The target is the KEOPS complex Pcc1-like subunit from Thermoplasma.

Target sequence: MQVKLYLDGYQYRILRPDVEGRYGKADVSLHSEGGSFYIYIEAPDTGSLRTSLSSIARLFHVIDRMEGLING

Starting nanobody, numbered sequentially rather than by an antibody scheme: EVQLVESGGGLVQAGDSLRLSCTASGRISSTSIFAWFRQAPGKEREFVSVISWGSGSTDYADSVRGRFSISADSAKNTVYLQMNSLKPEDTAVYYCAVGLGGFTSSGSIQELYLHWGQGTQVTVSS

Computed backbone of the complex, before any changes:
């Protein structure tokens, strides 16, 4: 199972040091191609995909909270 | 942090139309997707519709395709669900959600969605 999650340049820069790796059975990589930025997820099953998406969502929640502190 | 507020729910008769609104507070990335989900009593939450914030691309569950229309007004940070030809089967709490950028074809995956609204009740009587 394969999913691309498109990002803006800000999200790409923030996530680059932390997002790539193995999430259980899922492989998560970050790409910059032709002015497009995206997370690529490759998982063997639906459960592994959901687990990786939940982990990625947690990173975004942390970033959102930090943005509120910095920009507020 | 993004907060979502749904409005526009109510009691209508079969065949009527209703428009739901979902207003987002906070920063929304141009790569975000917005979706409507619904949950009827005793049933699991199900996907209704999704729109890409940046591109405007949309997708729909088969049960609502042709009857429901999702749209966005970026100036108001608001997403709408126009529901036409309502049926009693459409009775549910409708939730708005905003999620990670991706395909609208993946929009049914609930784990993509970072923030959820509190829901608005839609009841369609026969």
């Amino acid at each position: 199972m394969q999913v691309k999650l498109y990002l803006d340049g800000y999200q790409y820069r923030i996530l680059r040091p932390d997002v790539e790796g193995r999430y259980g059975k899922a492989d998560v990589s970050l790409h910059s191609e032709g002015g497009s930025f995206y997370i690529y997820i490759e998982a063997p099953d639906t459960g592994s995909l959901r687990t990786s998406l939940s982990s990625i969502a947690r990173l975004f929640h942390v970033i959102d909270r930090m943005e509120g502190l910095i920009n507020g | 942090e993004v907060q979502l507020v749904e409005s526009g729910g109510g009691l209508v008769q079969a065949g009527d139309s209703l428009r739901l609104s979902c207003t987002a507070s906070g920063r929304i990335s141009s790569t975000s997707i917005f979706a409507w989900f619904r949950q009827a009593p005793g049933k699991e939450r199900e996907f209704v519709s999704v729109i890409s914030w940046g591109s405007g691309s949309t997708d729909y569950a088969d049960s609502v395709r042709g009857r429901f229309s999702i749209s966005a007004d970026s100036a108001k940070n608001t997403v709408y669900l126009q529901m036409n030809s309502l049926k009693p089967e459409d009775t549910a709490v409708y939730y708005c959600a905003v999620g990670l950028g991706g395909f609208t074809s993946s929009g049914s995956i609930q784990e993509l969605y970072l923030h959820w609204g509190q829901g608005t009740q839609v009841t369609v009587s026969s």

Every structure and every effect on binding described here comes from computation, not experiment.

Problem: The first candidate carries L100P, G101A and F103R in the binder's CDR3. Leu100 packs on the target's Leu5 and Phe60, Gly101 forms a backbone-to-backbone hydrogen bond with its Tyr6, and Phe103 rests on that tyrosine. Is the predicted effect on affinity enhancing, neutral or detrimental?

Solution: Detrimental, so the starting nanobody remains the working design. No reliable pose emerges. Proline and alanine restrict the backbone and may spoil its pairing with the target's strand.

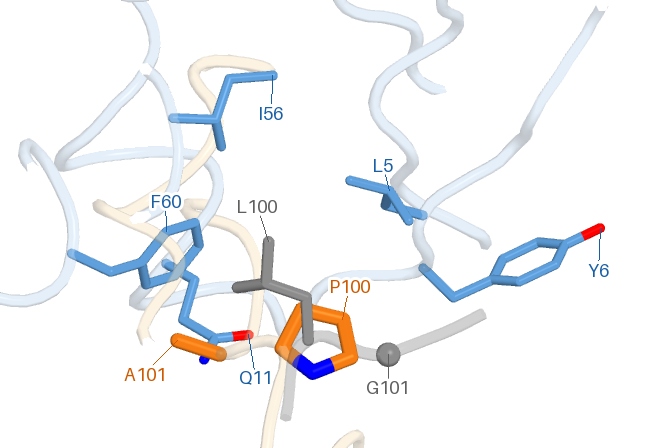
L100P and G101A overlaid on the earlier pose near target Leu5, Tyr6 and Phe60, with old side chains gray, new ones orange and target residues blue. Dashes in these pictures mark polar contacts in a single prediction; only those that persist from model to model count as bonds in the text.

Problem: How is predicted binding affected by L100H, E111G and L114K, all in CDR3? Leu100 covers the target's Leu5 and Phe60, and Glu111 its Arg50 and Leu53. Leu114 lies against target Ala57, Phe60 and His61, its backbone hydrogen-bonding to the histidine.

Solution: Negatively, and the candidate cannot be placed with confidence. Histidine and lysine may be too polar for this oily surface, while glycine gives up side-chain packing altogether.

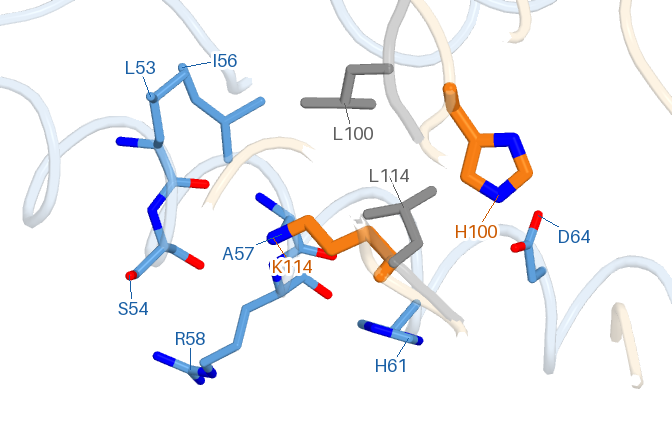
L114K and L100H overlaid on the earlier pose near target Ala57, His61 and Asp64.

Problem: Say whether F34L, I109W and L114S raise predicted binding. Phe34 in CDR1 has no stable target contact. In CDR3, Ile109 grazes the target's Leu49 and Leu53, and Leu114 meets its Ala57, Phe60 and His61.

Solution: They do, by a large margin, and this becomes the working design. Trp109 spreads over target Leu49, Arg50 and Leu53. Ser114 no longer packs on His61 but keeps its other contacts, and Leu34 stays off the interface. The binder's Glu1 and Val2 gain contacts around target Asp64 and Arg65, while its Arg27 leaves Tyr10. The broad indole plausibly covers the helix better, though no mutation is tested alone.

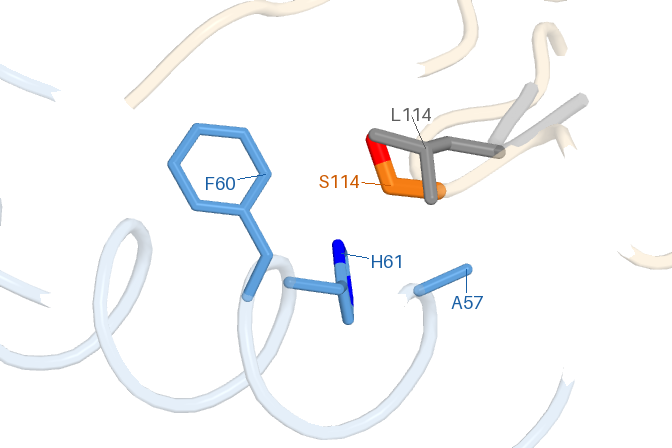
L114S beside target Ala57, Phe60 and His61.

Problem: In CDR3, Glu111 now forms a salt bridge with the target's Arg50 and packs on Arg50, Leu53 and Ser54. His115 lies on target Phe60, His61 and Asp64, hydrogen-bonding to the aspartate. Is the E111S, H115N candidate a predicted improvement or regression over the working design?

Solution: A large regression, with no trustworthy pose. Serine cannot supply the charge pair, and asparagine offers less packing surface than a ring; either loss could matter.

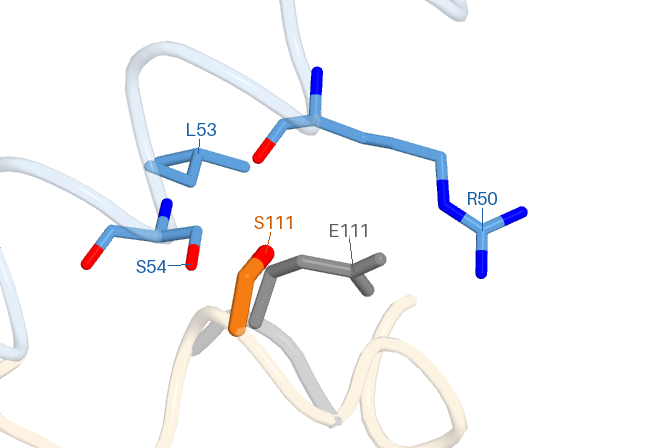
E111S overlaid on the earlier pose near target Arg50, Leu53 and Ser54.

Problem: What is the predicted binding outcome of T31Q with Y113A? Thr31 in CDR1 packs on the target's Tyr6 and Leu7 and hydrogen-bonds to the Tyr6 backbone and Gln11. Tyr113 in CDR3 only brushes target Ala57.

Solution: A steep reduction, and the docking is uncertain. Glutamine may reach too far for threonine's close-range bonds, and Tyr113 might support its own loop.

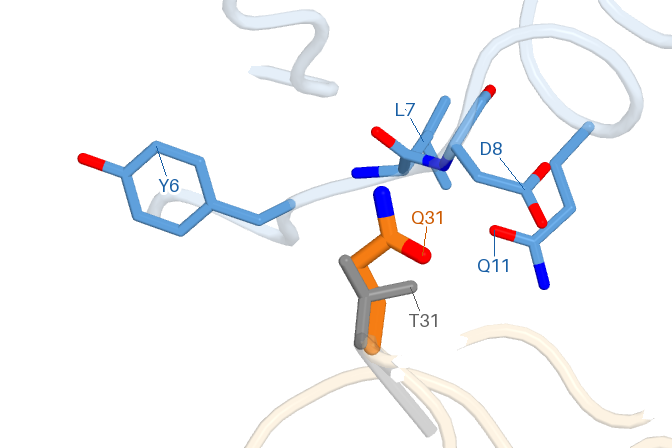
T31Q overlaid on the earlier pose near target Tyr6, Leu7, Asp8 and Gln11.

Problem: Do S29K and T31N, both in CDR1, impair predicted binding? Ser29 touches and hydrogen-bonds to the target's Asp8, while Thr31 engages its Tyr6, Leu7 and Gln11.

Solution: Yes, severely, and no dependable pose results. Lysine near an aspartate looks attractive, but this spot may suit short hydroxyl side chains better than a long charge or an amide.

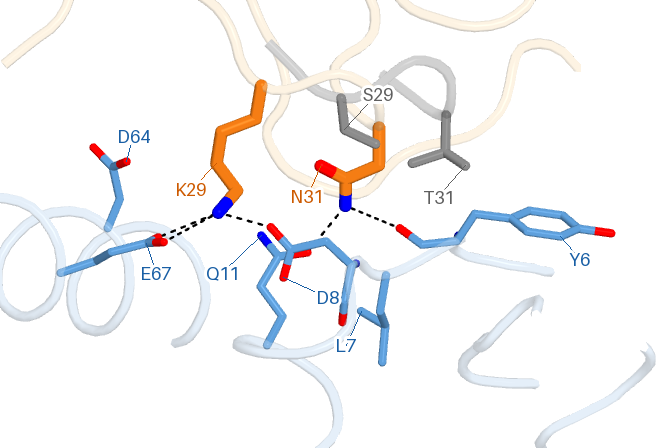
T31N and S29K with target Tyr6, Leu7, Asp8 and Gln11.

Problem: Classify the predicted effect of T31W and E111R on affinity: enhancing, neutral or detrimental? Thr31 sits against the target's Tyr6, Leu7 and Gln11, and Glu111 pairs with its Arg50.

Solution: Strongly detrimental, leaving the arrangement of the complex unresolved. Tryptophan probably crowds a small polar site, and arginine would face another positive charge.

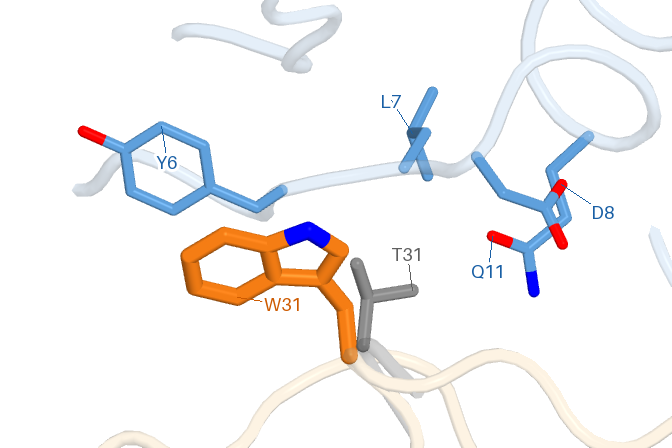
T31W overlaid on the earlier pose near target Tyr6, Leu7, Asp8 and Gln11.

Problem: How is modelled binding affected by T31S, F103N and L112I? Thr31 bonds to the target's Tyr6 and Gln11. In CDR3, Phe103 currently has no lasting target contact, and Leu112 packs on target Leu53.

Solution: Very negatively, with no credible pose. Even conservative swaps alter shape: serine lacks threonine's methyl group, and isoleucine branches closer to the backbone than leucine. Those changes, or the lost aromatic ring, may disturb the fit.

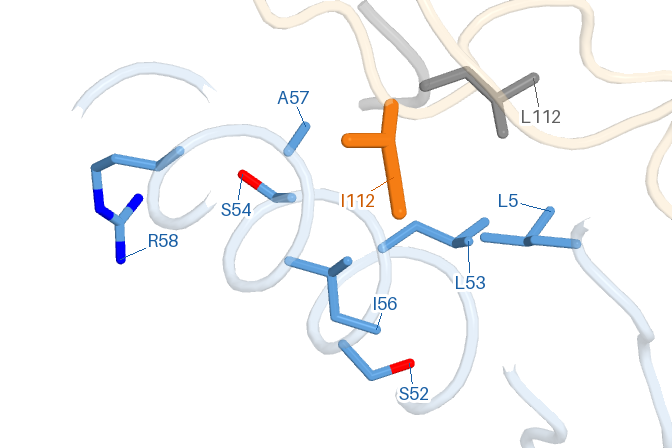
L112I overlaid on the earlier pose near target Leu5, Leu53 and Ala57.

Problem: Say whether L112V and S114A raise predicted binding. Leu112 leans on the target's Leu53. Ser114 packs on its Ala57 and Phe60 and makes a backbone hydrogen bond to its His61.

Solution: They don't; they lower it sharply, and the placement is doubtful. Alanine could keep a backbone bond, so suspicion falls more on the shorter, branched valine, though this pair cannot settle it.

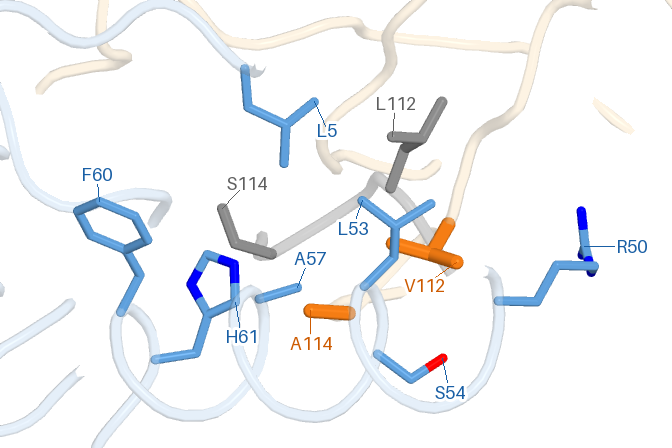
L112V and S114A with target Leu53, Ala57, Phe60 and His61.

Problem: Trp109 covers the target's Leu49, Arg50 and Leu53, and Glu111 is salt-bridged to that arginine. For predicted binding, is the W109V, E111Q candidate an improvement or a regression?

Solution: A major regression, without a convincing pose. Valine shrinks the hydrophobic cover and glutamine removes the charge, which probably weakens the hold on the same stretch of helix.

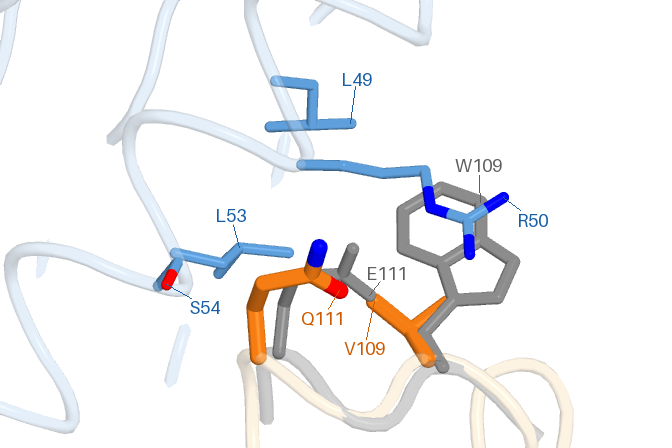
E111Q and W109V overlaid on the earlier pose near target Leu49, Arg50 and Leu53.

Problem: What is the computed binding outcome of S29L, F103L and Y113T? Ser29 hydrogen-bonds to the target's Asp8, Phe103 has no regular partner, and Tyr113 skims target Ala57.

Solution: A large reduction, and the new contacts cannot be read reliably. Leucine cannot replace serine's hydroxyl bond, and removing the aromatic rings may also reshape CDR3.

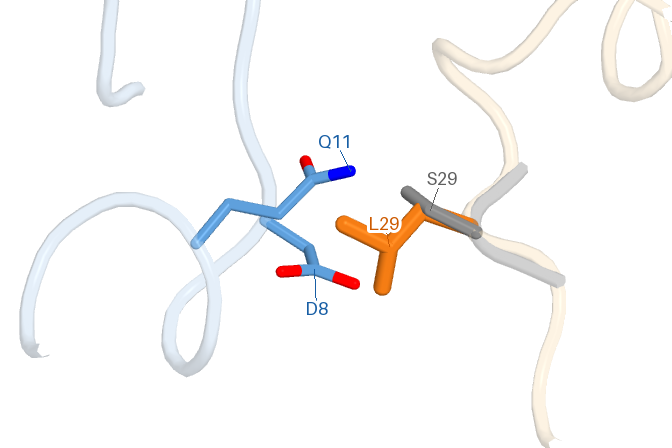
S29L overlaid on the earlier pose near target Asp8 and Gln11.

Problem: Do L112I and S114R impair expected binding? Leu112 contacts the target's Leu53, and Ser114 sits by its Ala57, Phe60 and His61.

Solution: Yes, greatly, and no firm pose is found. Arginine brings charge to a largely nonpolar patch. Every candidate so far with isoleucine or valine at 112 also fares poorly, suggesting that leucine's shape matters.

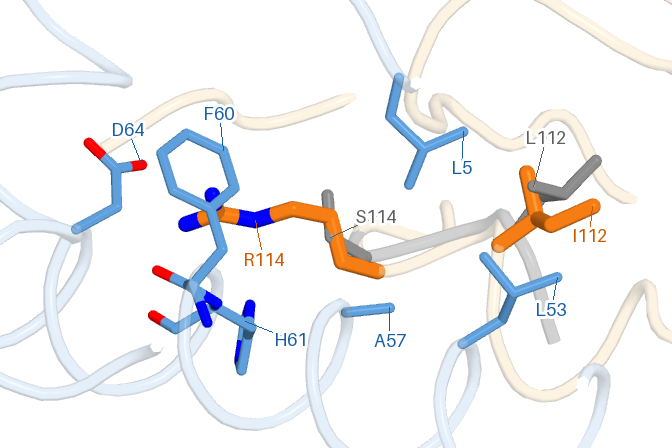
S114R and L112I overlaid on the earlier pose near target Leu53, Ala57, Phe60 and His61.

Problem: Are G101P, F103V and E111M predicted to be enhancing, neutral or detrimental? Gly101 now only skirts the target's Leu5 and Tyr6, Phe103 has no persistent contact, and Glu111 pairs with target Arg50.

Solution: Highly detrimental, with the binder's position left uncertain. Methionine has length but no charge, and proline stiffens the loop and lacks the amide hydrogen used in strand pairing. Either could contribute.

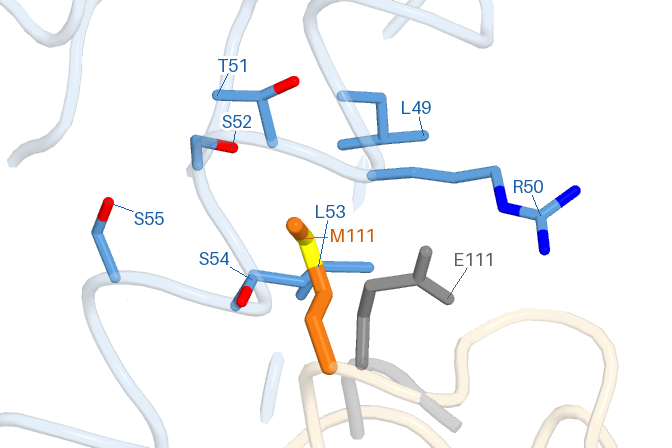
E111M overlaid on the earlier pose near target Arg50, Leu53 and Ser54.

Problem: How is predicted binding affected by S52R in CDR2 and G107D in CDR3? Neither Ser52 nor Gly107 contacts the target consistently.

Solution: Positively, and both mutations join the working design. The new residues also stay off the target. Elsewhere, Gly101 regains its backbone bond with target Tyr6, Leu100 adds target Leu7 and Leu112 adds target Leu5, while Glu111 leaves Leu53. Direct contacts do not explain the gain; CDR3 may be settling differently.

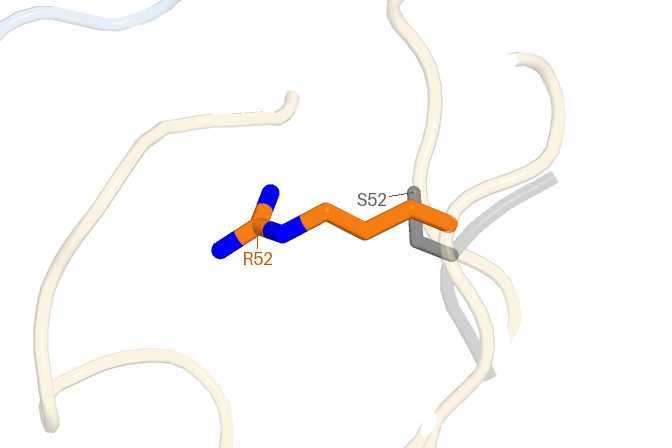
S52R, with no target residue near enough to draw.

Problem: Say whether G101I and T104E, both in CDR3, raise predicted binding. Gly101 pairs with the backbone of the target's Tyr6, and Thr104 lightly touches its Val3.

Solution: They don't; they lower it greatly. Ile101 packs on target Leu5 and Phe60 but loses the backbone bond, and Glu104 has no stable partner. Leu100 comes off Leu5, and Thr31 loses its hold on Tyr6, although it gains a bond to target Gln11 and Phe103 reaches Val3. Isoleucine seems to displace its neighbour, trading away strand pairing for packing that Leu100 already supplied.

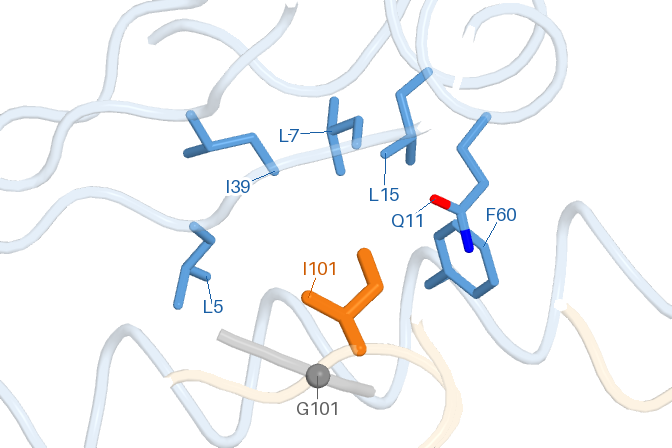
G101I near target Leu5, Leu7 and Phe60, with the old binder overlaid on the new pose.

Problem: In the working design, Phe103 rests on the target's Tyr6 and Leu112 on its Leu5. Is the F103R, L112F candidate an improvement or a regression in modelled binding?

Solution: A pronounced regression, and its pose is unreliable. Arginine gives up ring-to-ring packing, while phenylalanine, like the branched replacements at 112, may fit leucine's space poorly.

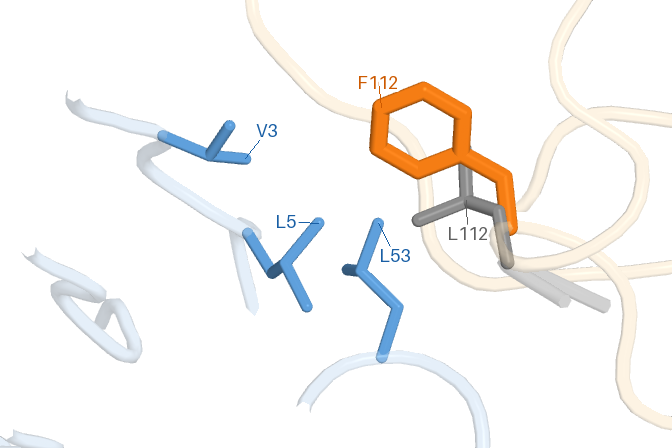
L112F with target Val3, Leu5 and Leu53.

Problem: What is the predicted binding outcome of G102R and S114T? In CDR3, Gly102 just brushes the target's Lys4 and Tyr6, and Ser114 packs on its Ala57 and Phe60.

Solution: A heavy reduction, with no clear docking arrangement. Arginine may crowd the strand or repel Lys4; threonine's share is unknown.

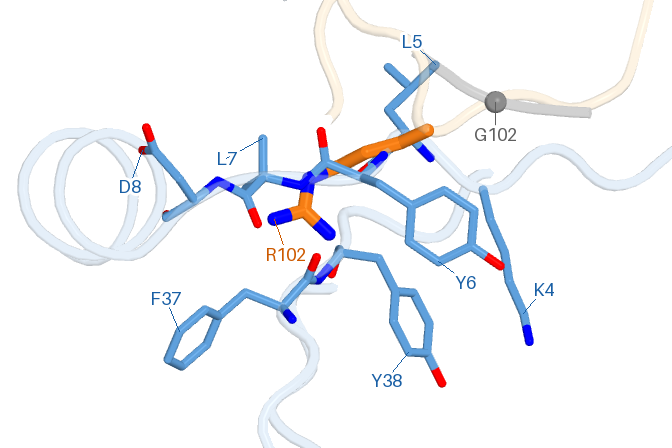
G102R overlaid on the earlier pose near target Lys4, Leu5 and Tyr6.

Problem: Do S32N and S106V impair predicted binding? Ser32 in CDR1 barely reaches the target's Gln11, and Ser106 in CDR3 has no steady partner.

Solution: No, they improve it, and both are kept. Asn32 hydrogen-bonds to target Gln11, and Val106 grazes target Leu49 and Leu53. Thr31 gains contact with Asp8 and a bond to Gln11 but loses its bond to the Tyr6 backbone. The longer amide plausibly closes a gap, and valine may add a little hydrophobic cover.

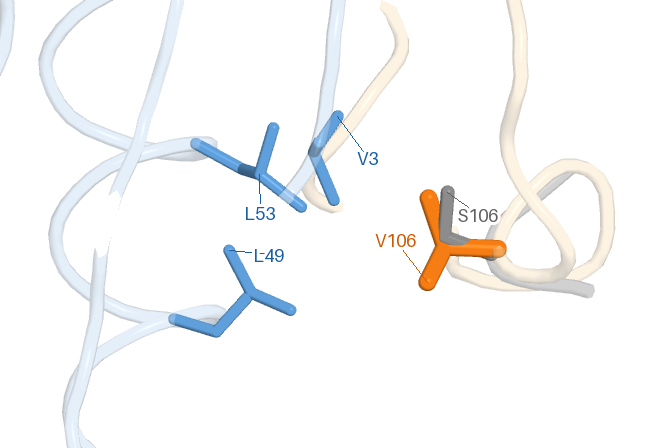
S106V near target Val3, Leu49 and Leu53.

This candidate is the best overall, with a confidently modelled interface and far better predicted binding than the start. It carries S32N, F34L, S52R, S106V, G107D, I109W and L114S.

Final sequence: EVQLVESGGGLVQAGDSLRLSCTASGRISSTNILAWFRQAPGKEREFVSVIRWGSGSTDYADSVRGRFSISADSAKNTVYLQMNSLKPEDTAVYYCAVGLGGFTSVDSWQELYSHWGQGTQVTVSS

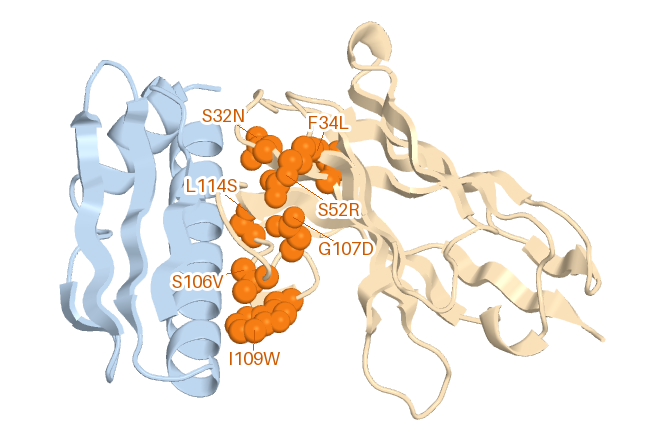
The final complex, with the target pale blue, the binder pale orange and side chains that differ from the start as orange spheres.

The predictions favor a CDR3 that joins the target's strand to its neighbouring helix. Along the strand, that means Leu100 on target Leu5, Leu7 and Phe60, Gly101 pairing with the Tyr6 backbone, aromatic Phe103 on Tyr6 and Leu112 on Leu5. Along the helix, it means broad Trp109 over target Thr46, Leu49, Arg50 and Leu53, acidic Glu111 at Arg50, Ser114 by Ala57 and Phe60, and His115 at Phe60, His61 and Asp64.

Around the target's Asp8 and Gln11, they favor short hydrogen-bonding side chains such as Ser29, Thr31 and Asn32. Complementary charges line the edges, with binder Arg27 at target Asp8 and binder Glu1 at target Arg65.

The predictions disfavor bulk or rigidity at binder positions 101 and 102, losing the acid at 111, long positive side chains at 114, and even conservative replacements of Thr31 or Leu112. Because every candidate combines mutations, these preferences are inferences rather than isolated effects.